A histidine sits on a strand at the centre of this site, with a patch of phenylalanine and methionine on one side and a helix bearing arginine and glutamine on the other. The target is a YbaB/EbfC DNA-binding family protein from Agrococcus, possibly a single domain of it, and the binder is a nanobody.

Target sequence: MSKKTGEAATNKAQELVRAQLADAKTEAFVDDGMLFLTATIERDGEELAASHAYTLDSMRPEELATAARDVANRVLQQLQSRD

Starting nanobody: QVQLQESGGGLVQAGGSLRLSCAASGSTSGIIQTDWDRQAPGKQRELVATIYRNGITNYADSVKGRFTISRDNAKNTVYLQMNSLKPEDTAVYYCNAFVLTGGGPPAKYWGQGTQVTVSS

The two are predicted to dock like this:
């Protein structure tokens, strides 16, 4: 149950990043009360990387949906605020 | 393995300031994110501030403009400068760090916590 629900959240987080940055290489995990997302892009010959770990209070669908949006937004903020 | 030690907590009057320190030791080169969390009695843990390896920071709305997270890489120490303290800031403050594991999810490490008490 929780493993399958966690996969939906990791897929959503990665989809949200790739919807804004189609060339992003992403990985995501749910483990030990944590949703983790990392993303990398290449710009002007440089690799830019960002990550965020969200601490889960529960595996409830609404918390997982919130976590997926939060990790994606935090990762995008890091990648898009770089100059 | 990473060990975290918080310090700098104490009793302060409302309107005052404190600076918390989170000293990291061990295999610290893999730290990608350091958070300050807090927990008041009977309340859920709350994320207060985050600093990432790349230097970008983030804050909870309740502390924006009053708290500043920063890092001294030479000392492997992350700080939380807390200004304009209010009684509702009273809590145990925990630092926690996320460390790369060479594949898969990062490992998470917590400090022991430091008490901050803000009196009127």
């Amino acid at each position: 149950m929780s493993k399958k629900t966690g996969e939906a959240a990791t897929n959503k987080a990665q989809e949200l990043v790739r919807a804004q940055l189609a060339d992003a290489k992403t990985e995501a995990f749910v483990d030990d009360g944590m949703l983790f997302l990392t993303a990398t892009i290449e710009r002007d010959g440089e690799e830019l990387a960002a990550s965020h770990a969200y601490t889960l209070d529960s595996m409830r669908p609404e918390e997982l949906a919130t976590a997926a949006r939060d990790v994606a937004n935090r990762v995008l903020q890091q990648l898009q605020s770089r100059d | 393995q990473v060990q975290l030690q918080e310090s700098g907590g104490g009793l302060v009057q409302a309107g005052g300031s404190l600076r918390l320190s989170c000293a990291a030791s061990g295999s610290t080169s893999g730290i990608i994110q350091t958070d300050w969390d807090r927990q008041a009695p009977g309340k859920q843990r709350e994320l207060v501030a985050t600093i990432y390896r790349n230097g970008i920071t983030n804050y909870a709305d309740s502390v924006k403009g009053r708290f500043t997270i920063s890092r001294d890489n030479a000392k492997n120490t992350v700080y939380l400068q807390m200004n304009s303290l209010k009684p509702e800031d009273t809590a145990v403050y925990y630092c926690n760090a996320f460390v790369l594991t060479g594949g898969g999810p990062p490992a998470k490490y917590w400090g022991q916590g430091t008490q901050v008490t803000v009196s009127s």

All structures and outcomes here are computed, and none has been confirmed by experiment. Residues are numbered sequentially along each chain, not by an antibody scheme.

In the starting model, the binder's CDR1 meets target Phe36 and Ala53. Its CDR2 faces target His52 and the helix residues Arg74, Gln77 and Gln78, while its CDR3 reaches target Phe29, Asp31, Met34, Phe36, Ala53 and Thr55. Each trial changes the incumbent, the best nanobody so far, and is compared with it.

Trial 1. What happens with p.Gln33Met in CDR1 and p.Tyr52Asn in CDR2?

Prediction: The modelled interaction gets weaker. In the incumbent, binder Gln33 hydrogen-bonds to the backbone of target Ala53, and binder Tyr52 hydrogen-bonds to target His52 while resting against it and Gln78. The variant has no reliable placement. Methionine lacks glutamine's polar tip and asparagine lacks tyrosine's ring, so either loss could be responsible. The starting design stays.

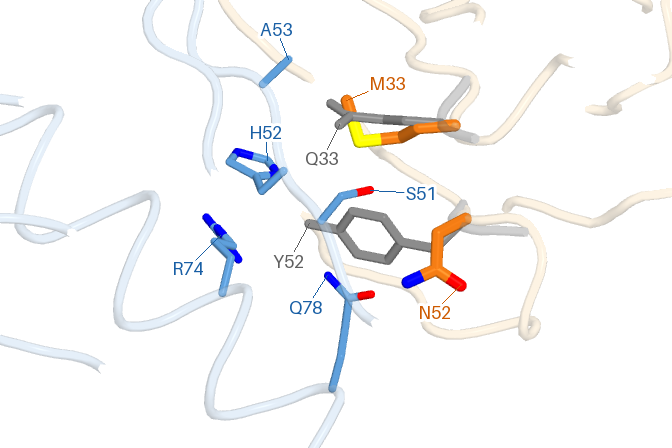
Changes p.Tyr52Asn and p.Gln33Met are overlaid on the incumbent's pose near target His52, Ala53 and Gln78, with old side chains gray, new ones orange and target residues blue. Here and below, any dashes link polar atoms that lie close in one sampled model; the text follows the consensus of the predictions, so the two can differ.

Trial 2. How does the nanobody fare with p.Tyr52Phe and, in CDR3, p.Gly104Arg?

Prediction: It forms a weaker modelled interaction and is set aside. Phenylalanine keeps the ring of binder Tyr52 but drops the hydroxyl available to target His52. Arginine adds bulk and charge where binder Gly104 only grazes target Phe29. Both are plausible costs, and the pose is too uncertain to separate them.

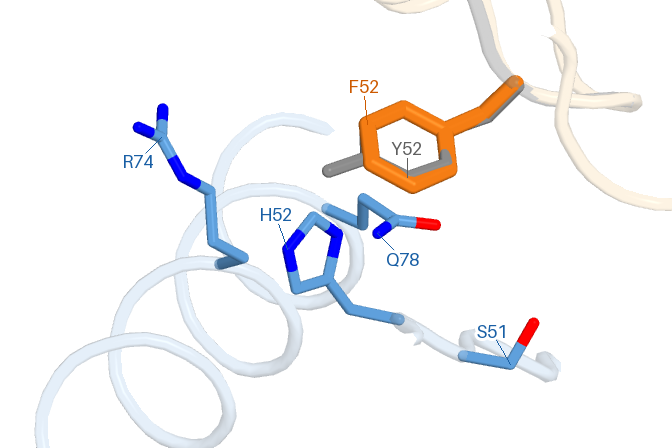
The change p.Tyr52Phe is laid onto the incumbent's pose beside target His52, Arg74 and Gln78.

Trial 3. What follows from p.Tyr52Ser with the CDR3 change p.Pro106Leu?

Prediction: The modelled interaction weakens, so neither change is kept. Serine has a hydroxyl, but is probably too short to span target His52 and Gln78 as tyrosine does. Binder Pro106 lies against target Met34 and Phe36, and leucine, though also nonpolar, gives up proline's compact, rigid ring. The variant's own contacts are unresolved.

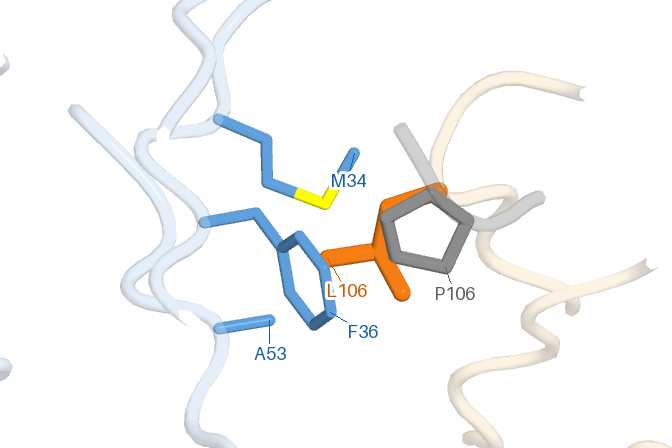
The change p.Pro106Leu is superposed on the incumbent's pose by target Met34 and Phe36.

Trial 4. Suppose p.Tyr52Phe is paired with p.Pro106Ala. What is the result?

Prediction: A weaker modelled interaction leaves the incumbent in place. The hydroxyl facing target His52 is gone, and alanine offers target Met34 and Phe36 less surface than proline. No dependable pose emerges. Both variants carrying binder Phe52 lose, which suggests the hydroxyl matters, although neither isolates it.

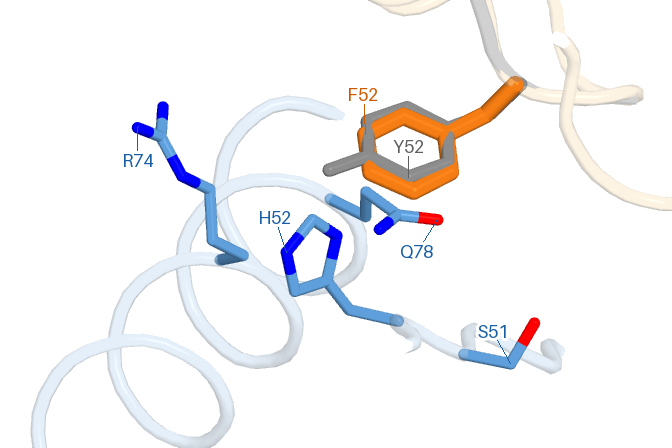
Target His52, Arg74 and Gln78 surround p.Tyr52Phe, drawn on the incumbent's pose.

Trial 5. What do p.Phe98Leu and p.Pro105Val, both in CDR3, do together?

Prediction: They weaken the modelled interaction and are not adopted. Binder Phe98 covers target Met34 and Ala53, and binder Pro105 leans on target Phe29 and Asp31. The replacements remain hydrophobic, yet the complex becomes uncertain. Leucine may cover less than the flat aromatic ring, or valine may alter the loop's shape.

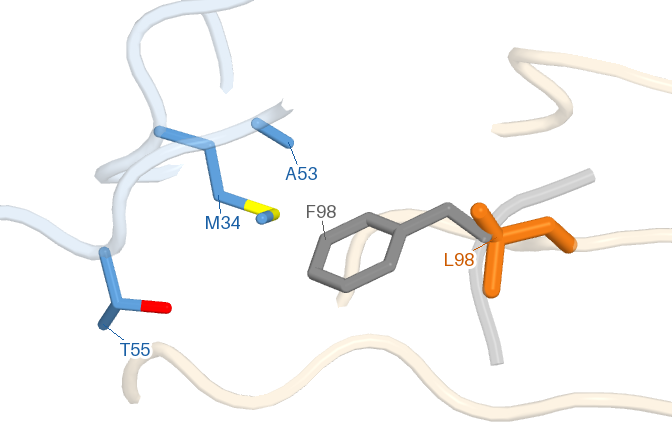
The change p.Phe98Leu appears with target Met34, Ala53 and Thr55.

Trial 6. What is the effect of p.Ile56Tyr in CDR2 alongside p.Phe98Trp?

Prediction: The modelled interaction comes out weaker, and the incumbent stands. Binder Ile56 rests on target Gln78, and binder Phe98 on target Met34 and Ala53. Both replacements are larger and may crowd those surfaces, though without a trustworthy pose that remains an inference.

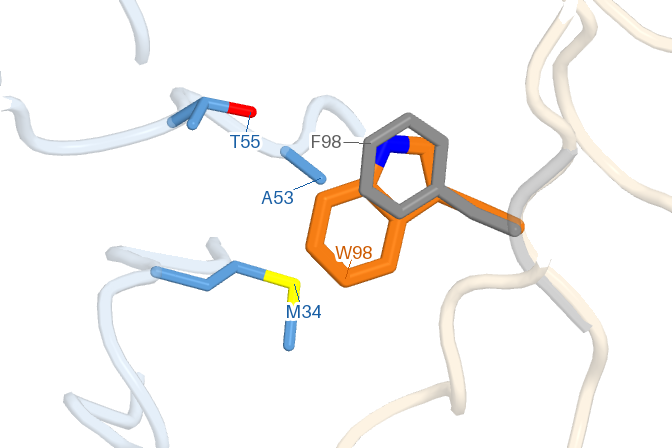
The change p.Phe98Trp is placed on the incumbent's pose near target Met34, Ala53 and Thr55.

Trial 7. How does the design respond to the adjacent changes p.Gly104Val and p.Pro105Val?

Prediction: The modelled interaction gets much stronger, and this variant becomes the incumbent. Where binder Gly104 scarcely reaches target Phe29, Val104 settles against it. Binder Val105 retains proline's contact with Phe29 but not with target Asp31. Small branched hydrocarbons suit an aromatic surface, so better burial of Phe29 is a likely explanation. The gain belongs to the pair, but it shows that the Val105 of trial 5 is acceptable in other company.

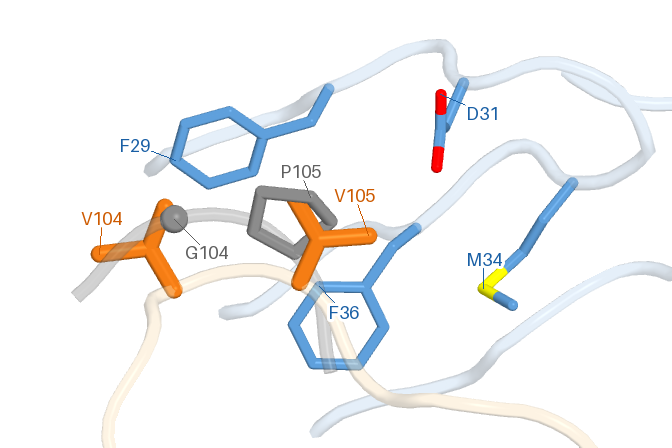
Changes p.Pro105Val and p.Gly104Val are shown with target Phe29, Asp31, Met34 and Phe36.

Trial 8. What comes of p.Asp35Ser in CDR1 together with p.Val105Asp?

Prediction: The modelled interaction is much weaker, so the two-valine incumbent remains. Binder Asp35 only brushes target Ala53, so its contacts say little about serine. Aspartate at binder position 105 would bring a negative charge to target Phe29, near the like-charged target Asp31. That is a reasonable suspect, but the variant cannot be placed with confidence.

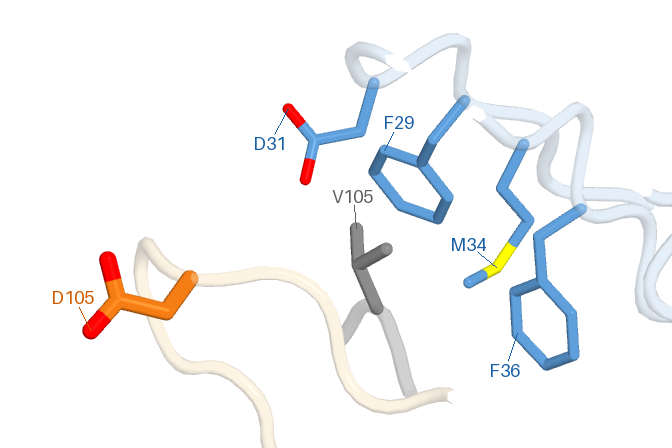
The change p.Val105Asp is overlaid on the incumbent's pose next to target Phe29 and Asp31.

Trial 9. Where do p.Thr50Tyr in CDR2 and p.Phe98Met leave the design?

Prediction: They leave it with a far weaker modelled interaction and are dropped. Binder Thr50 lies at the fringe of target His52 and Arg74, where tyrosine might not fit. Flexible methionine replaces the ring over target Met34 and Ala53. With the pose unresolved, neither can be singled out.

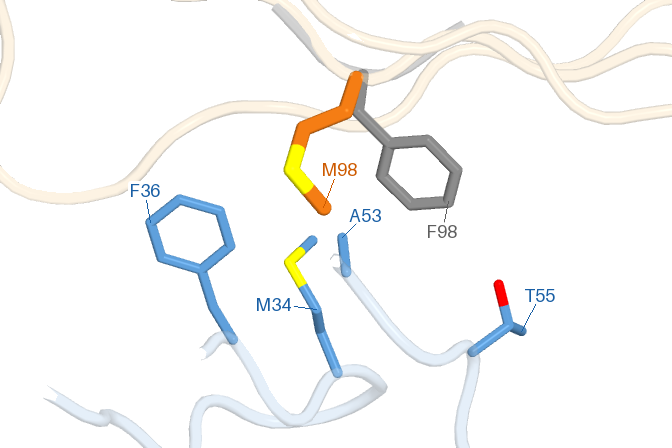
Target Met34, Phe36 and Ala53 frame p.Phe98Met, laid onto the incumbent's pose.

Trial 10. What if p.Phe98Leu and p.Pro106Leu are combined?

Prediction: The modelled interaction weakens sharply, and the incumbent holds. Binder Phe98 and Pro106 share target Met34, with one also reaching target Ala53 and the other target Phe36. The leucines yield no convincing arrangement, suggesting that this patch needs particular shapes as well as hydrophobicity.

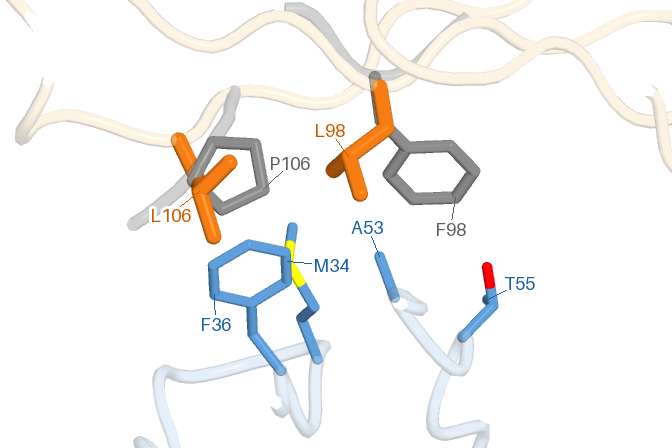
Changes p.Pro106Leu and p.Phe98Leu are drawn on the incumbent's pose with target Met34, Phe36 and Ala53.

Trial 11. How do p.Ile32Thr in CDR1 and p.Val104Phe affect the complex?

Prediction: The result is a much weaker modelled interaction, and both are discarded. Binder Ile32 rests on target Phe36, whereas Thr32 finds no consistent partner. Binder Phe104 lies against target Lys25 and Glu27 instead of Phe29, and the whole pose moves. Binder Gln33 trades its backbone hydrogen bond and packing at target Ala53 for the same at Ser51, binder Tyr52 picks up target Ala50, and binder Arg45 leaves target Thr55. A lost hydrophobic anchor, an oversized ring or both may cause this slide along the strand.

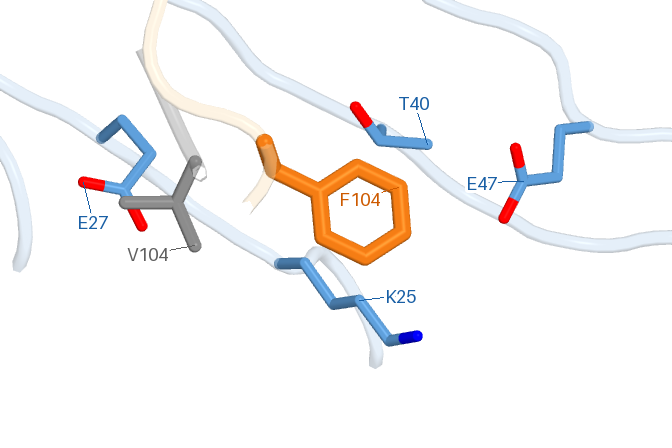
The change p.Val104Phe is shown near target Lys25 and Glu27, with the old binder laid onto the new pose.

Trial 12. What is expected from p.Asp35Phe with the CDR2 change p.Asn58Ser?

Prediction: The modelled interaction becomes far weaker, leaving the incumbent as it is. Binder Asn58 hydrogen-bonds to target Arg74 and Gln77, and the shorter serine may fall short of them. Phenylalanine also adds considerable bulk where binder Asp35 just skims target Ala53. No reliable pose is available to test either idea.

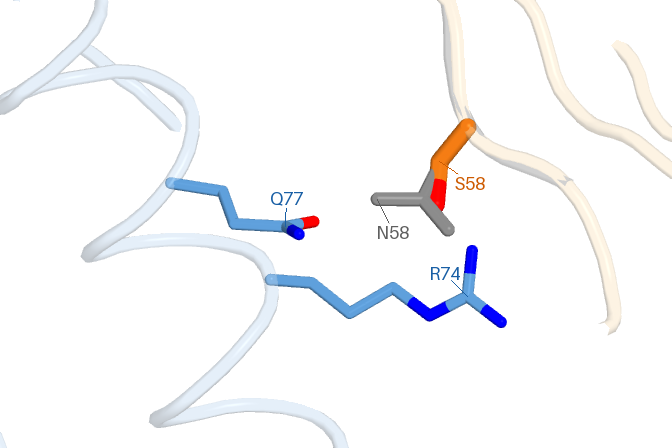
The change p.Asn58Ser is superposed on the incumbent's pose beside target Arg74 and Gln77.

Trial 13. What happens when p.Asp35Thr accompanies p.Ile56Phe?

Prediction: Together they make the modelled interaction much weaker and are rejected. A ring replaces the branched binder side chain on target Gln78, and the placement becomes doubtful. Serine, phenylalanine and threonine at binder position 35 all appear in losing pairs. Its faint contact with target Ala53 does not explain this, and the partner changes may be responsible.

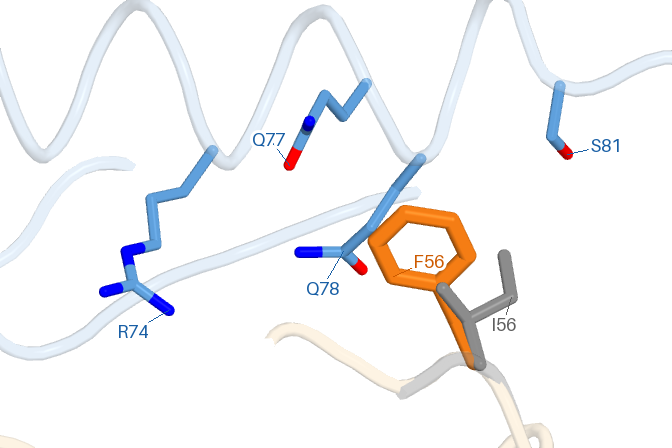
Target Arg74, Gln77 and Gln78 are drawn around p.Ile56Phe on the incumbent's pose.

Trial 14. How does CDR2 respond to p.Asn54Asp and p.Ile56Leu?

Prediction: The modelled interaction is greatly weakened, so the incumbent is retained. Binder Asn54 hydrogen-bonds to target Gln78, and binder Ile56 leans on that same residue. Aspartate introduces a charge and leucine moves a branch point. Either might disturb the fit against the helix, but the variant's contacts remain unknown.

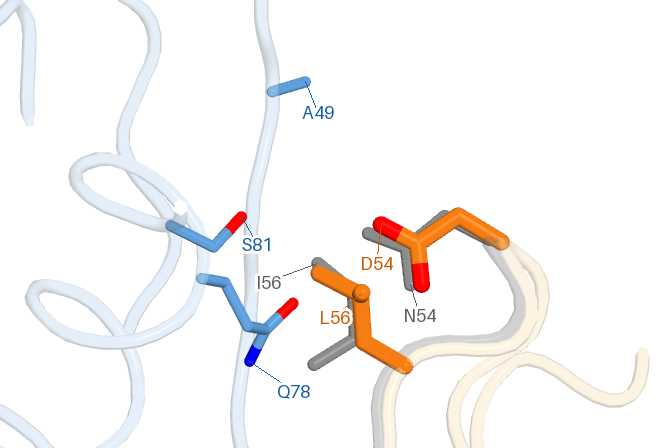
Changes p.Asn54Asp and p.Ile56Leu are overlaid on the incumbent's pose near target Gln78 and Ser81.

Trial 15. What results from p.Tyr52Gly and p.Pro106Lys?

Prediction: A far weaker modelled interaction rules this pair out. Glycine removes the entire side chain serving target His52 and Gln78, while lysine brings a charge to the nonpolar target Met34 and Phe36. The nanobody has no well-defined position, plausibly because both regions lose their fit.

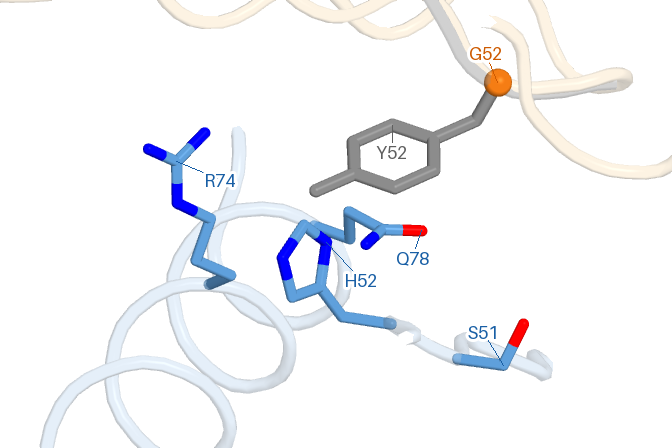
The change p.Tyr52Gly is placed on the incumbent's pose by target His52, Arg74 and Gln78.

Trial 16. What is the effect of p.Asn54Leu with the CDR3 change p.Lys108Gln?

Prediction: The modelled interaction gets stronger, and both changes are carried forward. Binder Leu54 gives up asparagine's hydrogen bond to target Gln78 and makes no lasting target contact, so that bond appears dispensable. Binder Gln108 keeps lysine's hydrogen bond to target Thr55 without the charge, and binder Trp110, in the framework, now rests on Thr55 too. This added packing may help, but neither change can be credited alone.

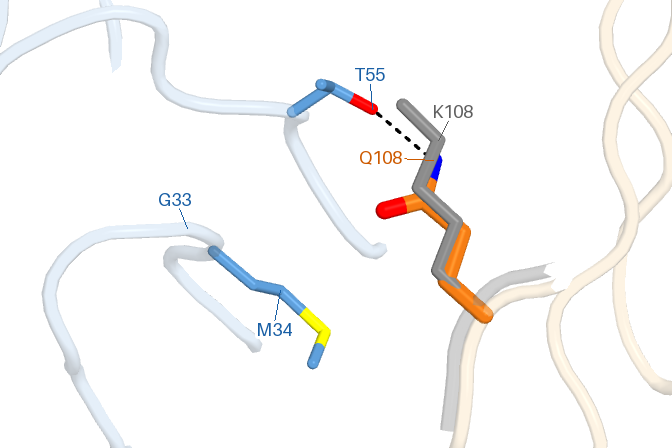
The change p.Lys108Gln is shown with target Gly33, Met34 and Thr55.

The best design overall is that of trial 16, carrying p.Asn54Leu, p.Gly104Val, p.Pro105Val and p.Lys108Gln. Its modelled interaction is much stronger than the starting design's, and its interface is predicted with confidence.

Final nanobody: QVQLQESGGGLVQAGGSLRLSCAASGSTSGIIQTDWDRQAPGKQRELVATIYRLGITNYADSVKGRFTISRDNAKNTVYLQMNSLKPEDTAVYYCNAFVLTGGVVPAQYWGQGTQVTVSS

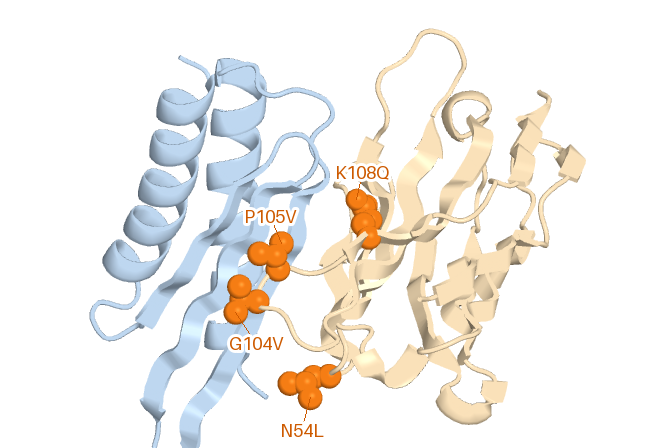
The whole final complex shows the target in pale blue and the binder in pale orange, with side chains that differ from the start as orange spheres.

On the target's nonpolar patch, the predictions favor compact hydrophobic side chains: binder Val104 and Val105 on target Phe29, binder Pro106 on target Met34 and Phe36, and binder Ile32 on target Phe36. Over target Met34 and Ala53, they favor the flat ring of binder Phe98.

Elsewhere they favor well-placed polar groups. Binder Gln33 hydrogen-bonds to the backbone of target Ala53, and binder Tyr52 both packs against and hydrogen-bonds to target His52 and Gln78. At the helix, binder Ile56 rests on target Gln78 and binder Asn58 hydrogen-bonds to target Gln77. Target Thr55 takes a hydrogen bond from binder Gln108 and packing from binder Trp110, while the binder's framework Arg45 bonds to its backbone and forms a salt bridge with target Asp57.

Because every change comes in a pair, the cautions are tentative. The predictions disfavor charges at binder positions 104 to 106, aromatic bulk at 50, 56 or 104, and replacement of binder Asp35, Tyr52, Phe98 or Pro106, even by similar residues.